Editing a minibinder against a rosid glucanase

The starting design was a 70-residue minibinder that lay with a helix and a strand against its target, a sequence from a rosid glucan endo-1,3-beta-D-glucosidase. All structures here came from models, and every effect on binding was predicted from them rather than measured.

Target: MSTTTTTTLLLSLLVLHYLSEIPTTKPNQTMSTTTTTLLLSLLVLHYLSTTANGIGFNYGTLGNNLPPPLQVVNFLKTQTTVDRIKIFDANPDILRAFADSGIAVTVTVGNGEIVGLTDPKAARRWVSTNIKPFYPRTRINYIAVGNEVIHWGDKVMVANLVPAMKSLYHALLLEGIRDIKVRTSI

Starting design: MSEETREEARKNVEKFLEFYQKSSGKDDDDDDEGDVLVLWAESGDSDDVVYVLYKKKGKFYYKRVKPDDL

Co-folded model of the target and the binder:
Amino acid sequence: MSTTTTTTLLLSLLVLHYLSEIPTTKPNQTMSTTTTTLLLSLLVLHYLSTTANGIGFNYGTLGNNLPPPLQVVNFLKTQTTVDRIKIFDANPDILRAFADSGIAVTVTVGNGEIVGLTDPKAARRWVSTNIKPFYPRTRINYIAVGNEVIHWGDKVMVANLVPAMKSLYHALLLEGIRDIKVRTSI
Amino acid sequence: MSEETREEARKNVEKFLEFYQKSSGKDDDDDDEGDVLVLWAESGDSDDVVYVLYKKKGKFYYKRVKPDDL
Repeated sequence: MSTTTTTTLLLSLLVLHYLSEIPTTKPNQTMSTTTTTLLLSLLVLHYLSTTANGIGFNYGTLGNNLPPPLQVVNFLKTQTTVDRIKIFDANPDILRAFADSGIAVTVTVGNGEIVGLTDPKAARRWVSTNIKPFYPRTRINYIAVGNEVIHWGDKVMVANLVPAMKSLYHALLLEGIRDIKVRTSI
Repeated sequence: MSEETREEARKNVEKFLEFYQKSSGKDDDDDDEGDVLVLWAESGDSDDVVYVLYKKKGKFYYKRVKPDDL
């Protein structure tokens, strides 16, 4: 889910709300204006709904003799409708390849990193190392903390999940980054 | 998930198969098997269709899986 889509919806609703208030001061036009506002709202919601759908994939999987990241980027841009990917780490070669691609990238904090990232200094270093060099030319939309920790993680990992997410979020703010969301996979 | 999104996902996985088979280096090792990537179609908050691209004996294949099977 992109921040741009949410912002556009909110702005559209605010504009539609504002326009609907103007007609209520003119009784001769209330019925026609209300119908027009409803139709515009339905068209905007339909448009935003159809543009919110997309196709993504997890990239950076193991194996020898796989195509280089730039080749994958060109393939995605020219041959597919994929508009977002998830990688299972924060691989810098992949992040660099997706610079200016228009494809959103979700990076992953591995389960083994969770406890260490509860320390604010470690979280700050993680962001400055793994995010800051590529942001914003690489459109990073999420940092996914862990993989199915709630279902399969041990008690220590589960207990440190939220603190690690908070430390990462604060680290993003300290680096001036406001549009990367921190989430977990369930 | 709409039928259009489901068909789009299937078309994408076919393109992934073709791309990986053509663009991968020569396979020098029978032990180079396993899942290569997971393709999913997103509609709002859910993933309704999931494909796994995998490599076996130097060739790439895909299979459709339910999210529960991952």

The binder's first helix set Phe16, Phe19 and Tyr20 against a largely hydrophobic target surface that included Phe57, Leu66, Pro67, Val72 and Phe75. Earlier in that helix, Glu8 and Asn12 hydrogen-bonded to the target's Thr81. The binder's first strand paired with the target strand through backbone hydrogen bonds, Val38 to Asn58, Trp40 to Gly56 and Glu42 to Gly54, and Glu42 also formed a salt bridge with the target's Arg84. Each edit was made on the current lead, initially this design, and compared with it.

The first candidate carried Ala9→Arg in the binder's first helix, and computed binding went down. Alanine had only grazed the target's Ile55. With arginine the model found no reliable placement for the binder, so the cause is uncertain, though a long, charged side chain may fit poorly beside isoleucine.

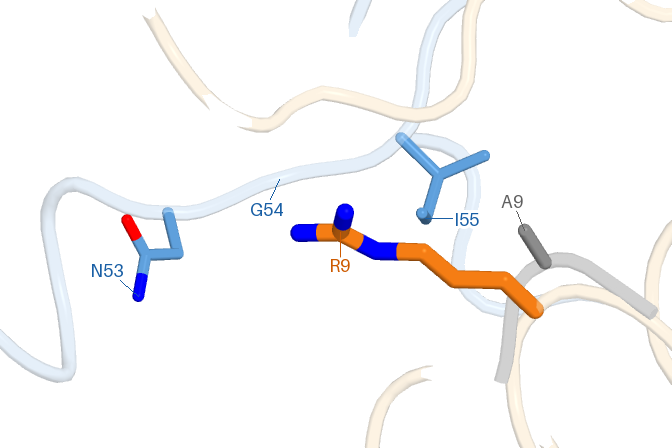
Ala9→Arg laid onto the earlier pose near the target's Asn53, Gly54 and Ile55, with the old side chain gray, the new one orange and target residues blue. Here and below, any dashes link polar atoms that lie close in one sampled model; the description keeps to bonds found in a majority of the models.

Asn12→Arg, a turn along the helix, was predicted to destabilize the complex. Asparagine had hydrogen-bonded to both the backbone and side chain of the target's Thr81. Its short amide can donate and accept hydrogen bonds, whereas arginine's side chain only donates and reaches much farther. That mismatch is a plausible cause, but the variant had no trustworthy pose to check.

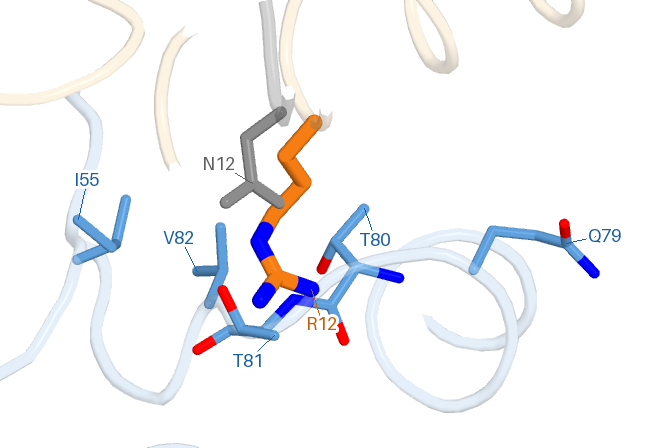
Asn12→Arg laid onto the earlier pose, beside the target's Thr80, Thr81 and Val82.

Leu37→Pro, in the binder's first strand, was predicted to be neutral and was not kept. Leucine had rested on the target's Phe57, while proline just brushed Leu62 in a shifted pose. The binder's Val38 gained a backbone hydrogen bond to Gly60, Thr5 met Ile55, and Asp27 bonded to Asn65. However, Glu42 lost its salt bridge and Asp32 its bond to the target's Asn64, so gains and losses may have cancelled.

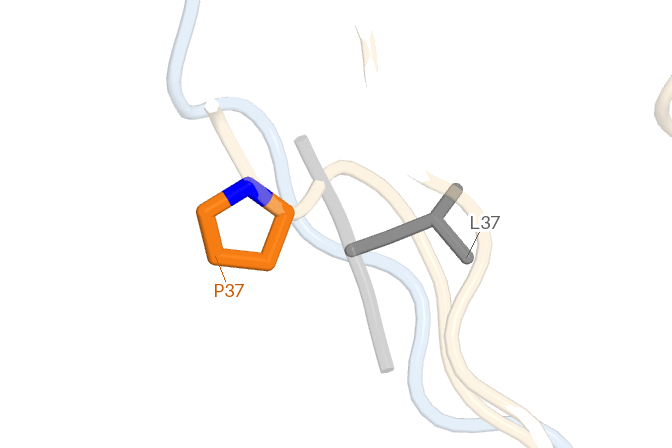
Leu37→Pro with the old binder laid onto the new pose, where no target residue is near enough to be drawn.

Back in the helix, Lys15→Asn was expected to hurt. Lysine had lain against the target's Phe75 and hydrogen-bonded to the backbone of Gln79, a job suited to a long hydrocarbon stem with a polar tip. Asparagine is probably too short to do both, although its pose was too uncertain to tell.

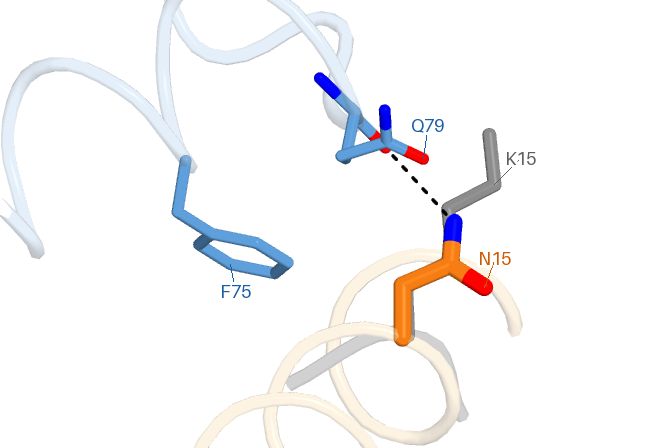
Lys15→Asn with the target's Phe75 and Gln79.

With Phe19→Met in the same helix, computed binding fell. The ring had nestled among the target's Pro67, Gln71, Val72 and Phe75, and the variant could not be placed reliably. Methionine is also hydrophobic, but its flexible chain may be a poor substitute for a broad, rigid face.

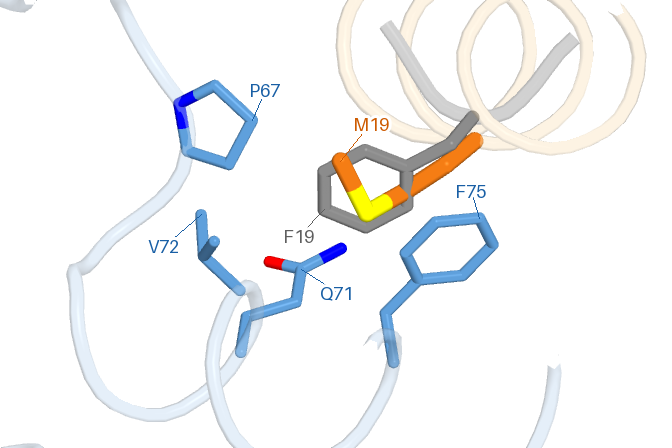
Phe19→Met among the target's Pro67, Gln71, Val72 and Phe75.

Gly34→Thr, in the first strand, was predicted to stabilize the complex, and this candidate became the current lead. Glycine had made no consistent contact, while threonine lightly touched the target's Leu62. Elsewhere, the binder's Asp27 gained a hydrogen bond to Asn65 and Asp32 lost its bond to Asn64. Threonine's branched side chain favors strand geometry, so a steadier backbone may have mattered more than the small new contact.

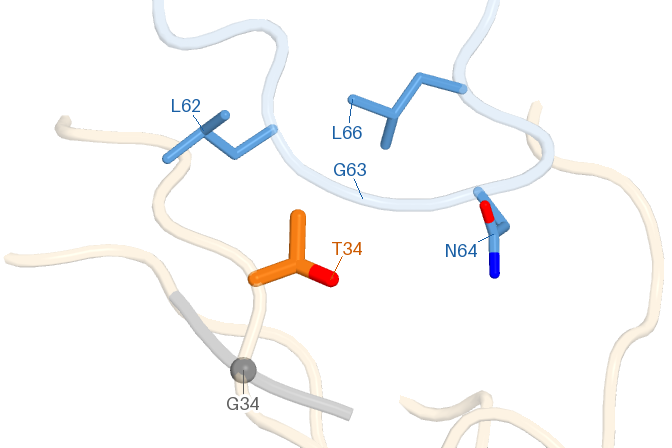
Gly34→Thr near the target's Leu62, Gly63, Asn64 and Leu66.

Leu37→Met left computed binding about the same, and the current lead stood. In this background leucine only skimmed the target's Phe57 and Asn58, whereas methionine settled against Phe57. Closer packing here brought no evident predicted benefit.

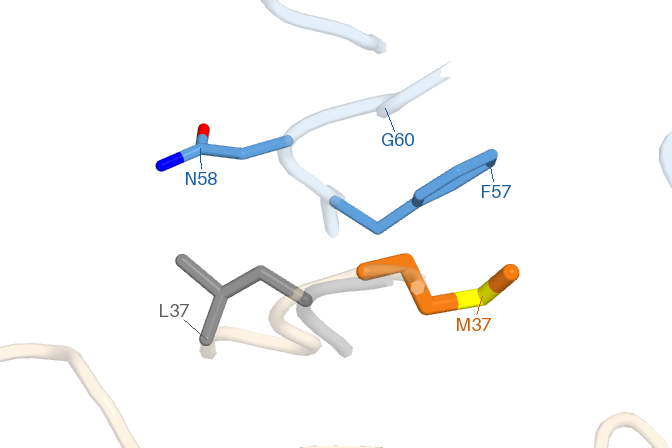
Leu37→Met with the target's Phe57, Asn58 and Gly60.

Tyr20→Ile, in the first helix, was predicted to be strongly deleterious. Tyrosine had packed against the target's Pro67, and the isoleucine variant had no dependable pose. Aromatic rings stack well on proline, and a shorter, branched side chain presumably could not supply that surface. Isoleucine may also have suited the helix less well.

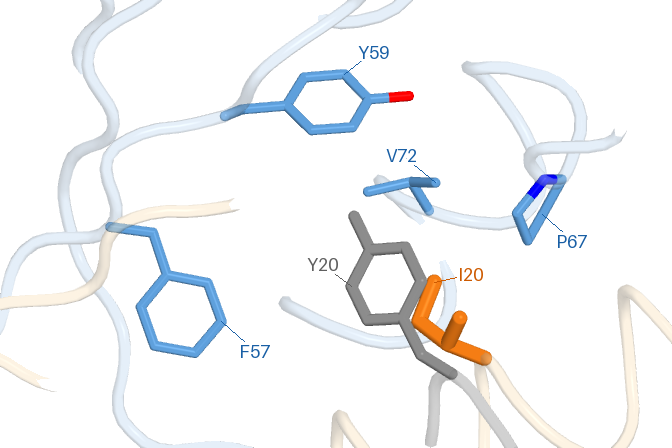
Tyr20→Ile near the target's Phe57, Tyr59, Pro67 and Val72.

Lys55→Arg, in the binder's second strand, raised computed binding and was carried forward alongside Thr34. Both side chains hydrogen-bonded to the backbone of the target's Asn64, and the binder's Asp27 lost its bond to Asn65, so the contacts did not explain the gain. Arginine's several donor groups might engage that loop more readily.

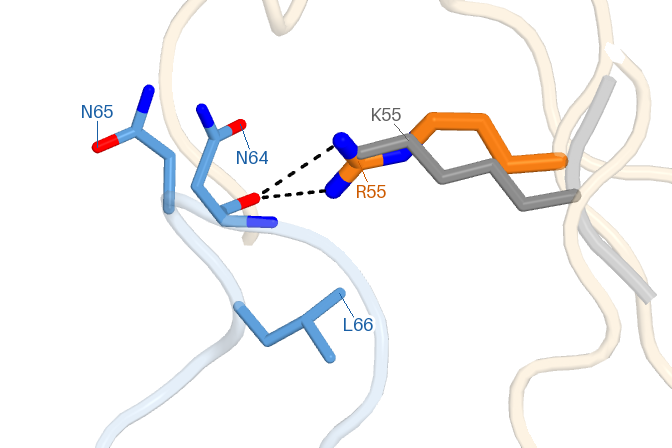
The binder's Lys55→Arg beside the target's Asn64, Asn65 and Leu66.

Phe19→Met was then tried on this updated lead, and computed binding dropped sharply. Phenylalanine had still occupied its patch between the target's Pro67 and Phe75, and methionine again left the pose unresolved. The adopted edits had evidently not made the ring dispensable.

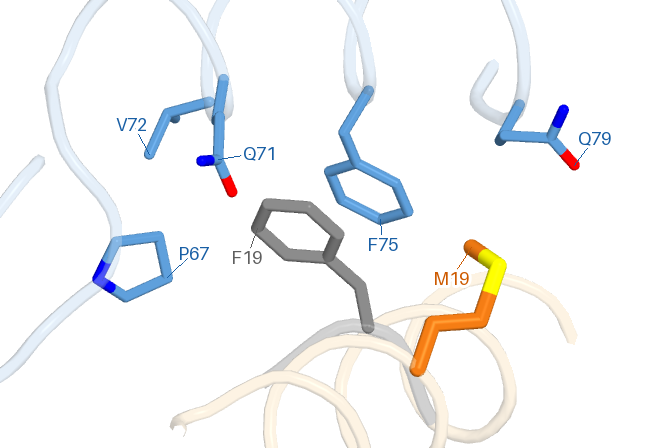
Phe19→Met laid onto the earlier pose, with the target's Pro67, Gln71, Val72, Phe75 and Gln79.

Phe60→Tyr, in the binder's third strand, was expected to hurt considerably. Phenylalanine had pressed against the target's Leu66, but tyrosine hardly reached it, and the binder's Lys26 lost a backbone hydrogen bond to Asn65. The added hydroxyl may have been hard to accommodate in a nonpolar spot, displacing the ring and the nearby loop.

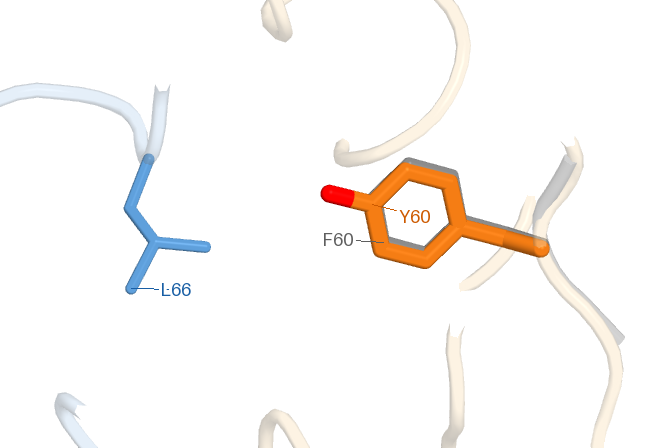
Phe60→Tyr beside the target's Leu66.

Asp35→Arg, in the first strand, made no real difference to computed binding and was set aside. Both residues had only glancing contact with the target's Leu62. Tolerance of a charge reversal suggests that this side chain lay largely outside the interface.

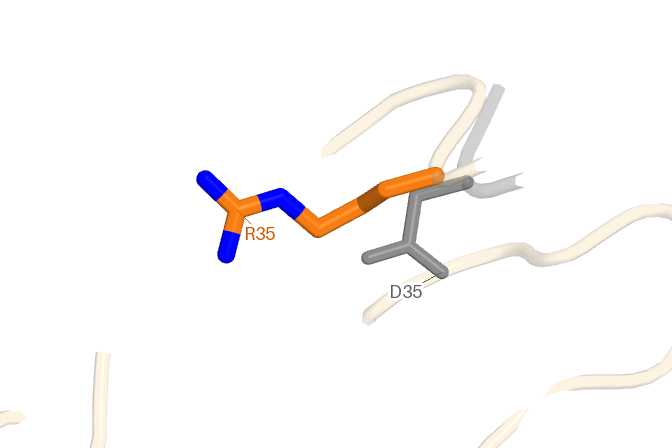
Asp35→Arg, with no target residue close enough to be drawn.

The next candidate, Phe19→Ile, was predicted to destabilize the complex severely. Once more the ring's fit against the target's Pro67, Gln71, Val72 and Phe75 gave way to an uncertain pose. Since neither a flexible nor a branched hydrophobic side chain had served, the aromatic shape itself probably mattered.

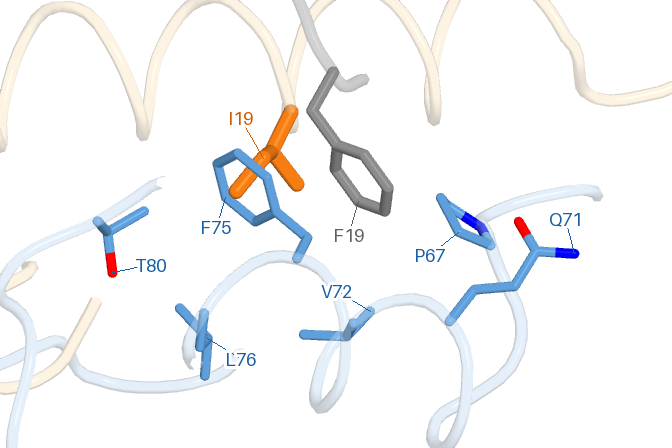
Phe19→Ile laid onto the earlier pose, among the target's Pro67, Gln71, Val72, Phe75, Leu76 and Thr80.

Leu37→Gly was predicted to be beneficial, and it joined Thr34 and Arg55 in the current lead. Leucine had packed against the target's Phe57, while glycine made only faint contact with Phe57, Asn58 and Gly60. The binder's Trp40 also lost contact with Phe57, so added packing could not account for the result. With proline and methionine both neutral, the position apparently needed no particular side chain, and removing it may have let the paired strands settle.

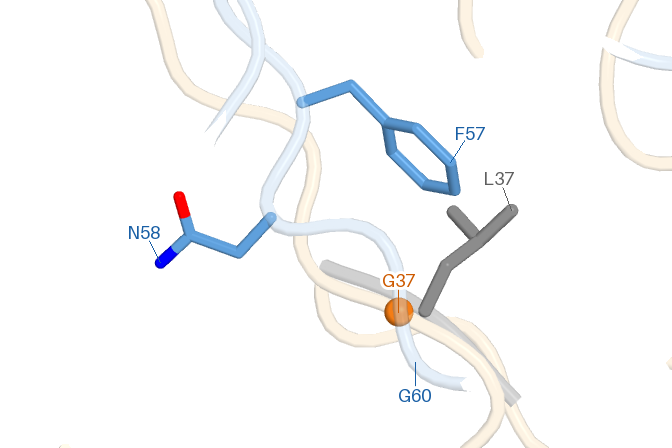
Leu37→Gly next to the target's Phe57, Asn58 and Gly60.

Ser23→Asn, late in the first helix, was expected neither to help nor to hurt and was not adopted. Asparagine kept serine's contact with the target's Pro67 and added packing and a hydrogen bond with Gln71. Such a bond may earn little if it merely replaces bonds to water.

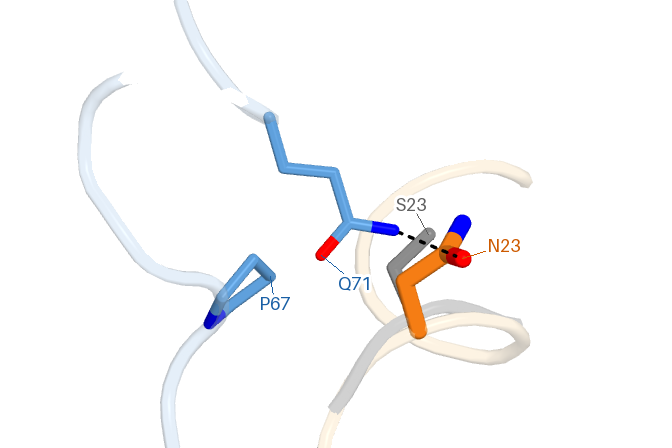
Ser23→Asn with the target's Pro67 and Gln71.

After Phe16→Leu in that helix, computed binding was essentially unchanged, and the current lead stayed. Leucine retained the target's Phe57 and Phe75 but no longer reached Leu76, Thr80 or Val82. The binder's Ser23 gained a hydrogen bond to Gln71, while Lys15 lost its packing on Phe75 and Arg55 a bond to Asn64. The retained hydrophobic contacts may have been the important ones.

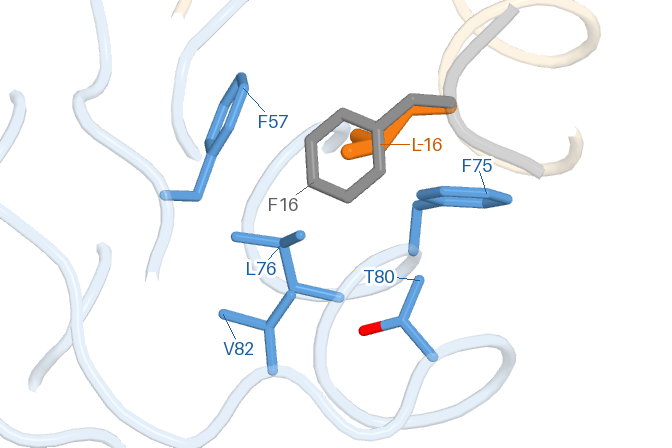
Phe16→Leu among the target's Phe57, Phe75, Leu76, Thr80 and Val82.

The best design overall combined Gly34→Thr, Lys55→Arg and Leu37→Gly. Its computed binding was far better than the starting design's, and its interface was modelled with confidence.

Final design: MSEETREEARKNVEKFLEFYQKSSGKDDDDDDETDVGVLWAESGDSDDVVYVLYRKKGKFYYKRVKPDDL

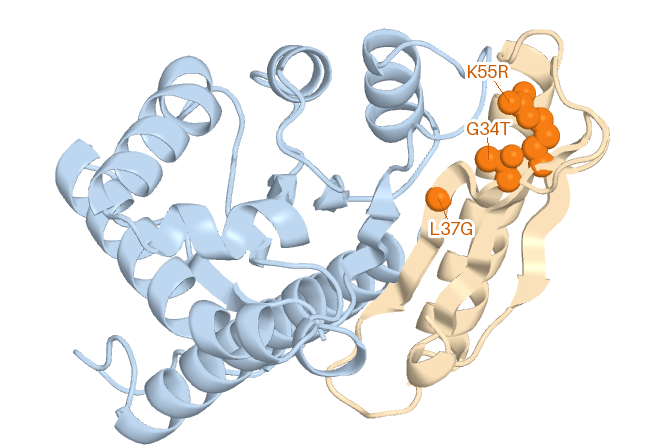
The whole final complex, with the target pale blue, the binder pale orange and the side chains that differ from the start as orange spheres.

For this target, the predictions favor a helix covering the hydrophobic surface and a strand pairing with the target's backbone from Gly54 to Gly60. The binder's aromatic positions appear to carry the interface: Phe19 between Pro67 and Phe75, Tyr20 against Pro67, and Phe60 against Leu66. Binder position 16 accepts either phenylalanine or leucine. Around this core, the predictions favor a short amide at 12 for the target's Thr81, a long lysine at 15 across Phe75, and arginine at 55 for Asn64. In the pairing strand they favor threonine at 34 and glycine at 37, while positions 23 and 35 seem tolerant. They argue against arginine at 9 or 12, shortening Lys15, trading the rings at 19 or 20 for aliphatic side chains, and adding a hydroxyl to Phe60.